The starting nanobody covered a patch of the bacterial PanD regulatory factor made up of a loop, the helical stretch after it and several neighbouring strands.

Target sequence: MDITIVQAKPVDAEDILLLQQMAYQSEALLYQDDSIPALQQTLESLRAQFTNTLLLKASLAEGRIVGSVRGHVVGNTCHVGRLIVHPNFQRRGIGSDLLNALERQFPDITRFELFTGHKSAGNLRLYRRHGYQEYRREPIHAGLTMIYLEKHQTRT

Starting nanobody: QVQLVESGGGLVQAGGSLRLSCAASGFTVRTWILYWYRQAPGKEREWVAAILPYTDRTRYADSVKGRFTISRDNAKNTVYLQMNSLKPEDTAVYYCNVADPDSPFGDRYYWGQGTQVTVSA

Predicted structure:
Amino acid sequence: MDITIVQAKPVDAEDILLLQQMAYQSEALLYQDDSIPALQQTLESLRAQFTNTLLLKASLAEGRIVGSVRGHVVGNTCHVGRLIVHPNFQRRGIGSDLLNALERQFPDITRFELFTGHKSAGNLRLYRRHGYQEYRREPIHAGLTMIYLEKHQTRT
Amino acid sequence: QVQLVESGGGLVQAGGSLRLSCAASGFTVRTWILYWYRQAPGKEREWVAAILPYTDRTRYADSVKGRFTISRDNAKNTVYLQMNSLKPEDTAVYYCNVADPDSPFGDRYYWGQGTQVTVSA
């Protein structure tokens, strides 16, 4: 299966938002909460993010977007967010490829940071395999603790 | 800077009513997800209610459905929790909590300092 990872453009926003909504349904069920922020983003908001955030898309040969990730740089830290893979295309290394591709876009960045819920076992396994380490926890409520992870890199 | 200030807590008899307010600054309550949480002594913090951005759709914990109503006033940039038919088990510190669904940093939650509600038998 051939996957192409390139920078997304504003014209991709609607497809990425639909993918985001689909991919976060399992998180909503896991935490019994369909009010999670990832399900509330508007198309207008996503389009606006292209001005200050790098978005990547993973596309099949026919152009269908099946994955995405975002990076937002502040100082020496890239904040990685919204790493999503279409449910029918998971467990094929697409999430790993997206994360690697994003990190390669920032060779001068010394720190990458991201977070996920404590029950999101698949996400935690993926990030740990990529060298991310937990550095902080933030309890939100009995059903949700946010786990913050970071990865340091040496400039090459 | 996001700031949240809760008010309206106090001592009330069982069966009574209170209205909590959360005055917000640094963001617009219309466009963010707005929550109420509570924490009773010796217990973990629990979710009470949510109101979604733009659409005014609401969500409630089972323990408060039919008794509590979350709302917002966009002109006053304020979130409310109307609490009716109060029970001693509603005794807790109530927290206003908000999240920006459009944050480039992902899901960040902001908390107020809380307001005490005490329901006596």

In the starting model, CDR1 and CDR2 lay over the target's D34 to T42 segment, CDR3 reached across to its H72, H79 and F115, and framework residues met its I140 to A142. Numbering is sequential along each chain, with no antibody scheme. All structures and outcomes here were computed, not measured.

## Step 1: R108W

The binder's R108, in CDR3, only grazed the target's H79 and E113. With tryptophan there, the design underperformed in silico and was dropped. The complex could not be modelled reliably, so the cause is uncertain, though a rigid, uncharged ring may be a poor substitute for flexible arginine.

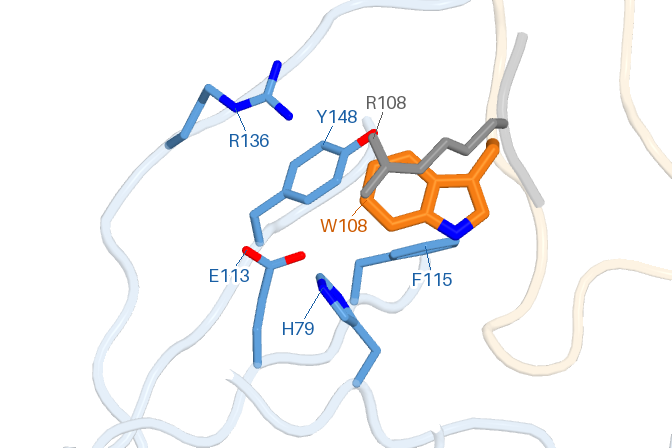
R108W near target H79, E113 and F115, with the old side chain gray, the new one orange and target residues blue. Here and below, any dashes link polar atoms that lie close in one sampled model; the text counts only contacts that most of the models share.

## Step 2: I33V

I33, in the binder's CDR1, rested against the target's P37 and Q40. Trimming it to valine was predicted to be beneficial, and the edit was carried forward. Valine kept both contacts, while the binder's A99 now reached target P37. The smaller side chain may have let the surfaces settle closer.

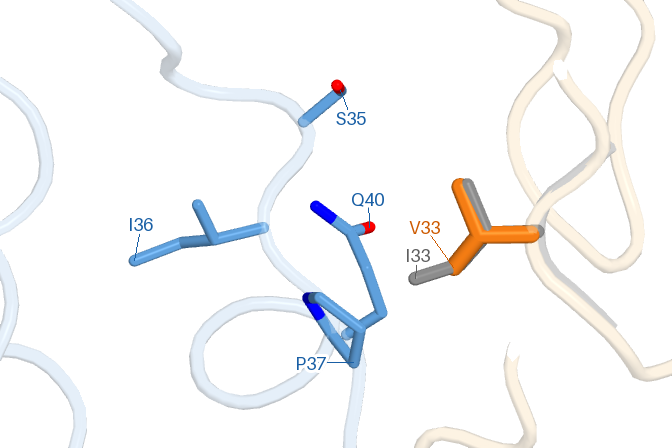
I33V beside target S35, I36, P37 and Q40.

## Step 3: Y54T

The binder's Y54, in CDR2, leaned on the target's T42. Threonine was predicted to be neutral and was not kept. It made no lasting target contact, and a salt bridge from binder R108 to target E113, present in the best design so far, disappeared. Apparently neither interaction mattered much.

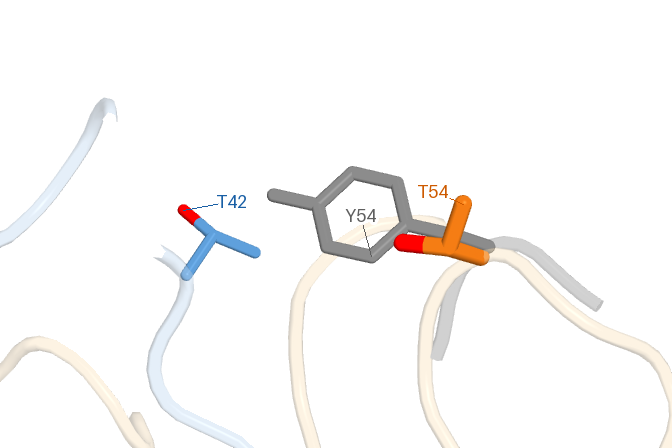
Y54T beside target T42.

## Step 4: R59H

R59, in the binder's CDR2, formed a salt bridge with the target's D34. The histidine variant came out behind in the prediction. H59 only brushed target D34 and S35, and the binder's R108 again lost target E113. Shorter and mostly uncharged, histidine probably could not replace arginine's pairing with D34.

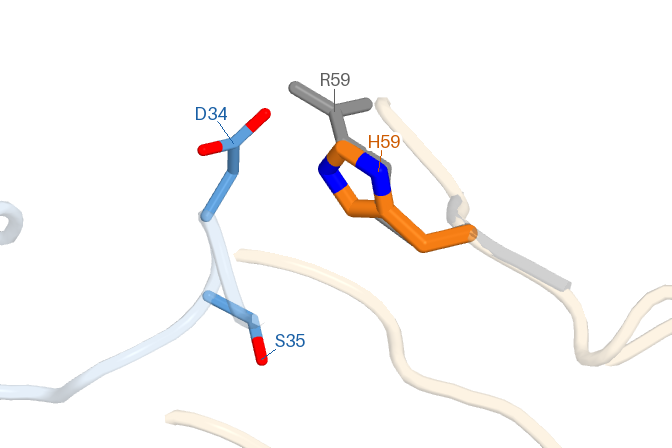
R59H beside target D34 and S35.

## Step 5: G106D

The binder's G106, in CDR3, had only faint contact with the target's F115. Aspartate was expected to hurt, so glycine stayed. D106 lay against F115, and the bridge from binder R108 to target E113 was lost. Pressing a carboxylate against an aromatic ring is likely costly, and the loop may also have needed glycine's flexibility.

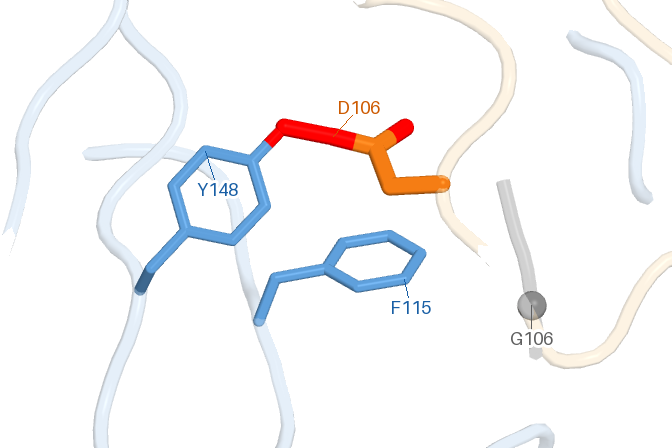
G106D near target F115 and Y148, with the old binder laid onto the new pose.

## Step 6: Y35D

Y35, in the binder's CDR1, hydrogen-bonded to the backbone of the target's S35. Aspartate was predicted to be strongly deleterious, and no trustworthy binding pose emerged. It probably lacked the reach for that bond, and it would have brought negative charge near an already acidic target loop.

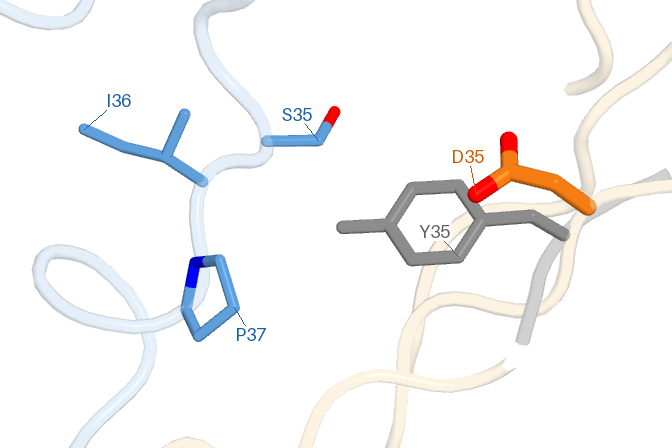
Y35D near target S35, I36 and P37.

## Step 7: P101S

The binder's P101, in CDR3, sat against the target's P37 and Q40. Serine fell far behind in the prediction, and the model could not place this nanobody with confidence. Proline plausibly supplied both a nonpolar contact surface and a backbone constraint that shaped CDR3.

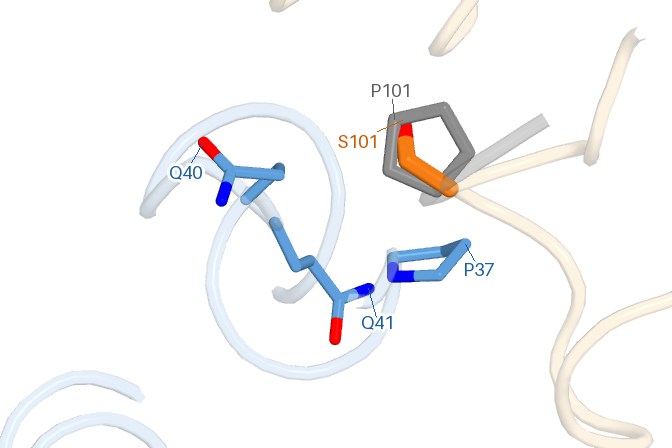
P101S near target P37, Q40 and Q41.

## Step 8: Y109L

Y109, late in the binder's CDR3, touched the target's P37 and I140. Leucine came out about level in the prediction, so tyrosine stayed. L109 settled against target E138 and Y148 instead, while binder R108 lost its bridge to target E113. Another hydrophobic side chain could apparently find comparable packing.

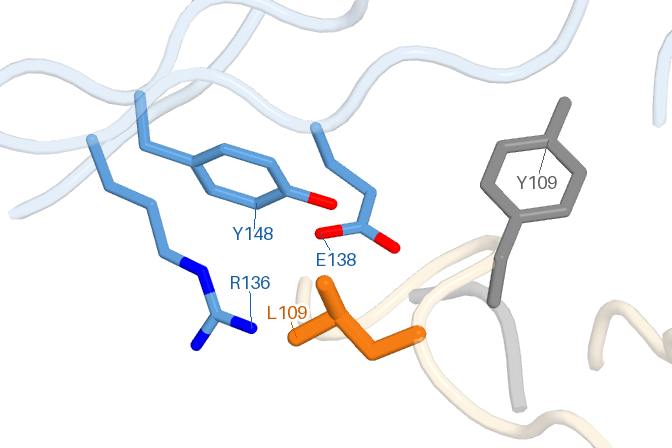
Y109L near target R136, E138 and Y148, with the old binder laid onto the new pose.

## Step 9: V33L

The binder's V33 contacted the target's P37 and Q40. Leucine underperformed the best design so far in silico. It touched the same residues, so the contacts alone do not explain the drop. Since valine also beat isoleucine, this spot probably suits a compact side chain.

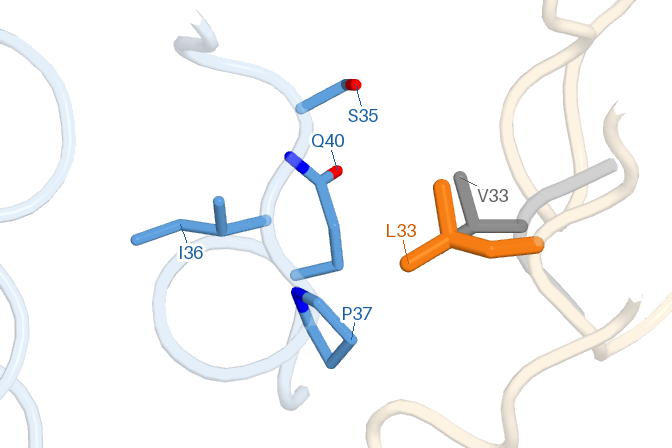
V33L beside target S35, I36, P37 and Q40.

## Step 10: R59Y

This step returned to the binder's R59, the salt-bridge partner of target D34. Tyrosine was predicted to destabilize the complex and was discarded. Its ring lay against target D34 and S35 but offered no charge. Together with the histidine result, this suggests that the ion pair was worth more than ring contact.

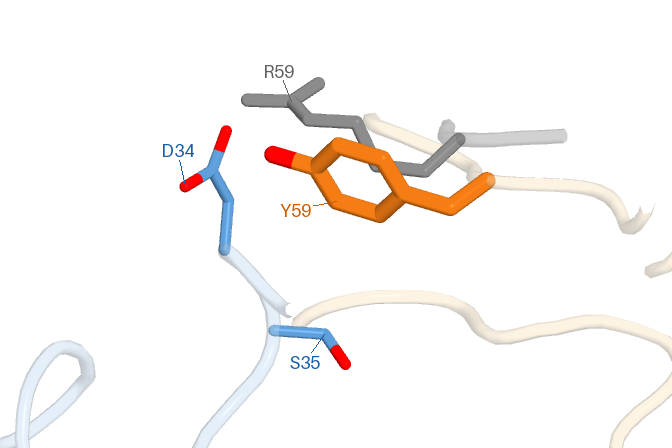
R59Y beside target D34 and S35.

## Step 11: P104F

P104, in the binder's CDR3, touched the target's H72. Phenylalanine came out far ahead in the prediction and was carried forward. Its ring spread across target T53, R70, H72, H79 and G81, probably covering strand surface that proline had left open. The binder's D102 gained a hydrogen bond to target Q41, while losses, including the salt bridge from binder D107 to target R82, were evidently outweighed.

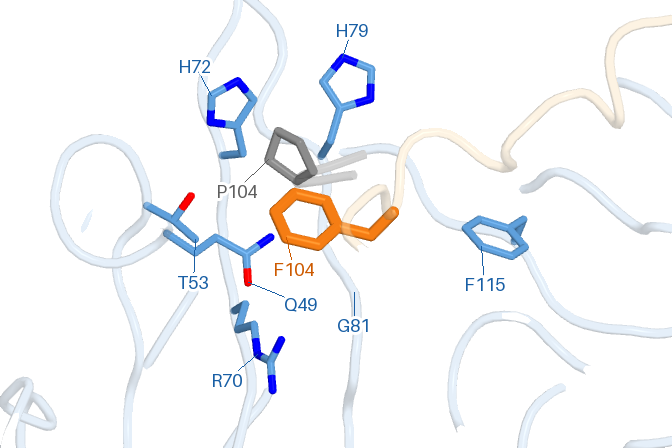
P104F among target T53, R70, H72, H79 and G81, with the old binder laid onto the new pose.

## Step 12: A50H

The binder's A50, in CDR2, made only slight contact with the target's S35. Histidine was predicted to stabilize the complex and joined the best design so far. H50 hydrogen-bonded to target D34 and pressed against S35, which the binder's Y35 now also lay against. Reaching this polar loop likely made up for hydrogen bonds lost to target Q41 and A142.

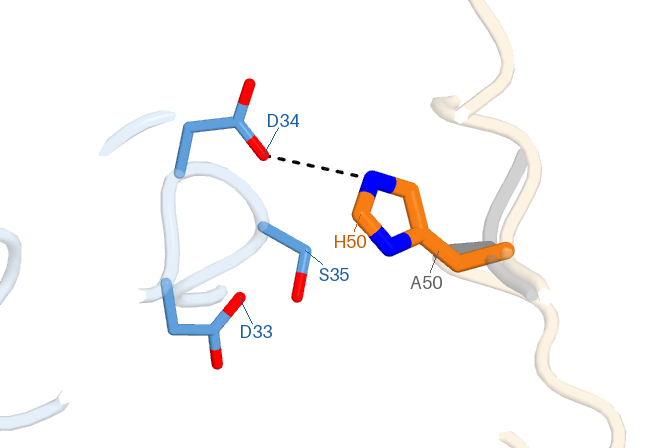
A50H beside target D33, D34 and S35.

## Step 13: R108I

By now the binder's R108 lay along the target's P37, F115 and M146, with a backbone hydrogen bond to Y148, and sat near the like-charged target R82. Isoleucine was predicted to be deleterious. Of those contacts it kept only F115, and binder H50 lost its bond to target D34. Arginine's reach seems to have outweighed any repulsion.

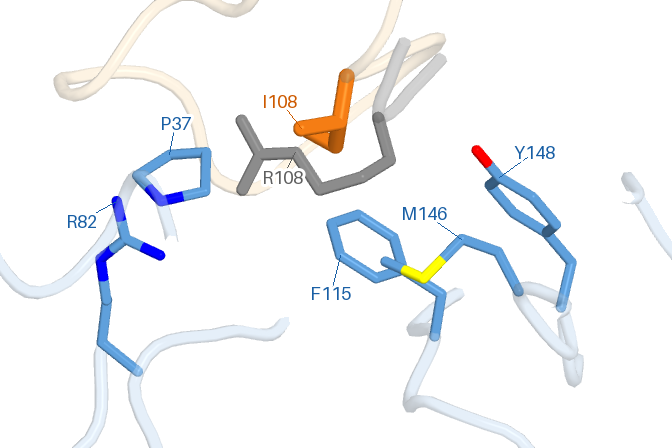
R108I among target P37, R82, F115, M146 and Y148.

## Step 14: R108K

Lysine was tried next at binder R108, which spanned the target's P37, F115, M146 and Y148. It underperformed in silico, so arginine remained. K108 reproduced arginine's contacts, but binder H50 lost target D34 and binder Y37 lost target I140. The local contacts do not explain this, although length and positive charge were apparently not enough.

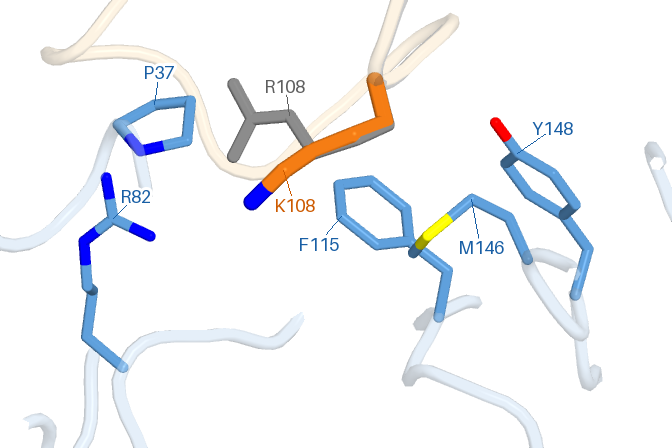
R108K among target P37, R82, F115, M146 and Y148.

## Step 15: Y109K

The binder's Y109 now nestled against the target's I140, L144 and M146. Lysine was expected to hurt badly and was rejected. K109 left that nonpolar patch and merely skimmed target R136, E138 and Y148, while binder D107 lost a salt bridge to target R136. Given that leucine was tolerated earlier, the position probably needs hydrophobic character more than a ring.

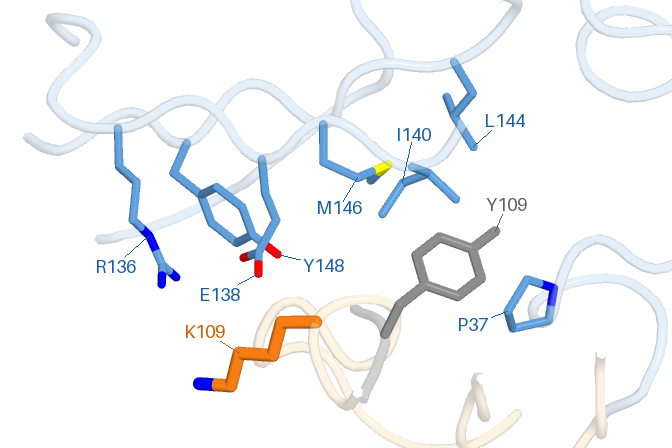
Y109K near target R136, E138, I140, L144, M146 and Y148.

## Step 16: F104L

The binder's F104 covered the target's T53, R70 to H72 and H79 to R82. Leucine outperformed it in silico and was kept. L104 had a smaller footprint, on target R70, G71, H79 and G81. Some neighbouring contacts were lost, but binder F105 gained target V74 and binder D102 regained target Q41. Leucine may have filled the site while letting the loop sit more comfortably.

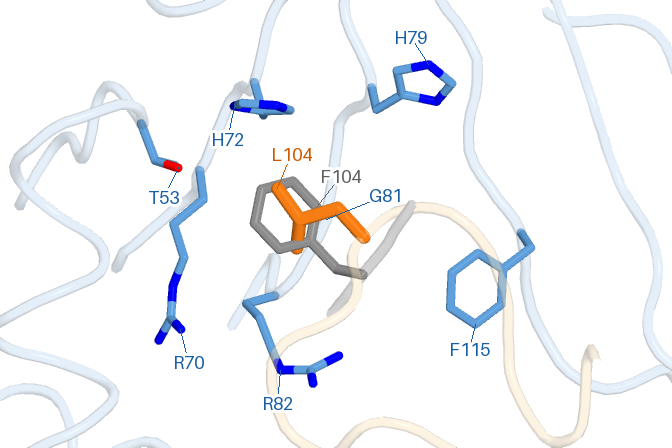
F104L among target T53, R70, H72, H79, G81 and R82.

## Step 17: S103Y

S103, in the binder's CDR3, was in marginal contact with the target's R82 and F115. Tyrosine was predicted to destabilize the complex severely and was not adopted. Its ring engaged those residues no better, while binder L104 lost target G71 and H79. The added bulk probably shifted the loop off the strands.

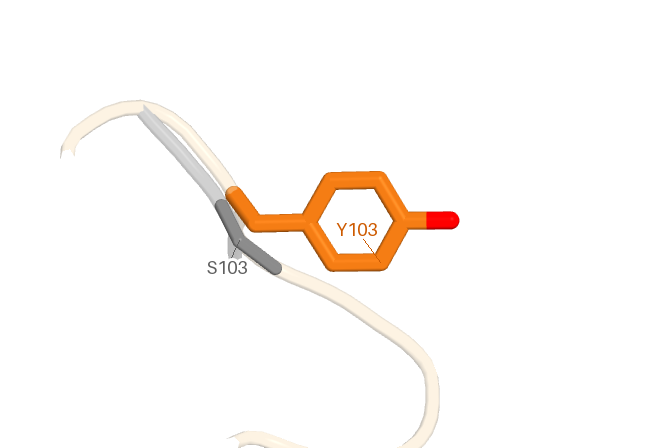
S103Y, with no target residue close enough to be drawn.

## What this target wants

The best design overall came from step 16 and carried I33V, A50H and P104L. It came out far ahead of the start in the prediction, with a confidently modelled interface.

Final nanobody: QVQLVESGGGLVQAGGSLRLSCAASGFTVRTWVLYWYRQAPGKEREWVAHILPYTDRTRYADSVKGRFTISRDNAKNTVYLQMNSLKPEDTAVYYCNVADPDSLFGDRYYWGQGTQVTVSA

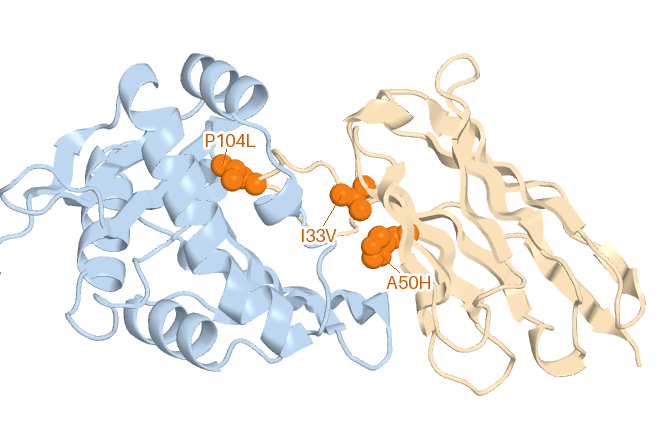
The final complex, with the target pale blue, the binder pale orange and the side chains that differ from the start as orange spheres.

At the target's D34 and S35 loop, the predictions favor binder side chains with polar reach: tyrosine at 35, histidine at 50 and arginine at 59. Beside target Q40, they favor compact valine at binder position 33 and proline at 101. On the strands around target R70, H79 and G81, they favor a sizeable hydrophobic residue at binder position 104, with leucine ahead of phenylalanine and both ahead of proline.

Arginine was preferred at binder position 108, although its partners shifted between models and ended as target D33 and I140. Position 109 tolerated tyrosine or leucine, while 54 seemed to contribute little. The predictions argue against aspartate at binder positions 35 and 106, lysine at 109, a bulky ring at 103, and giving up the proline at 101 or the charge at 59.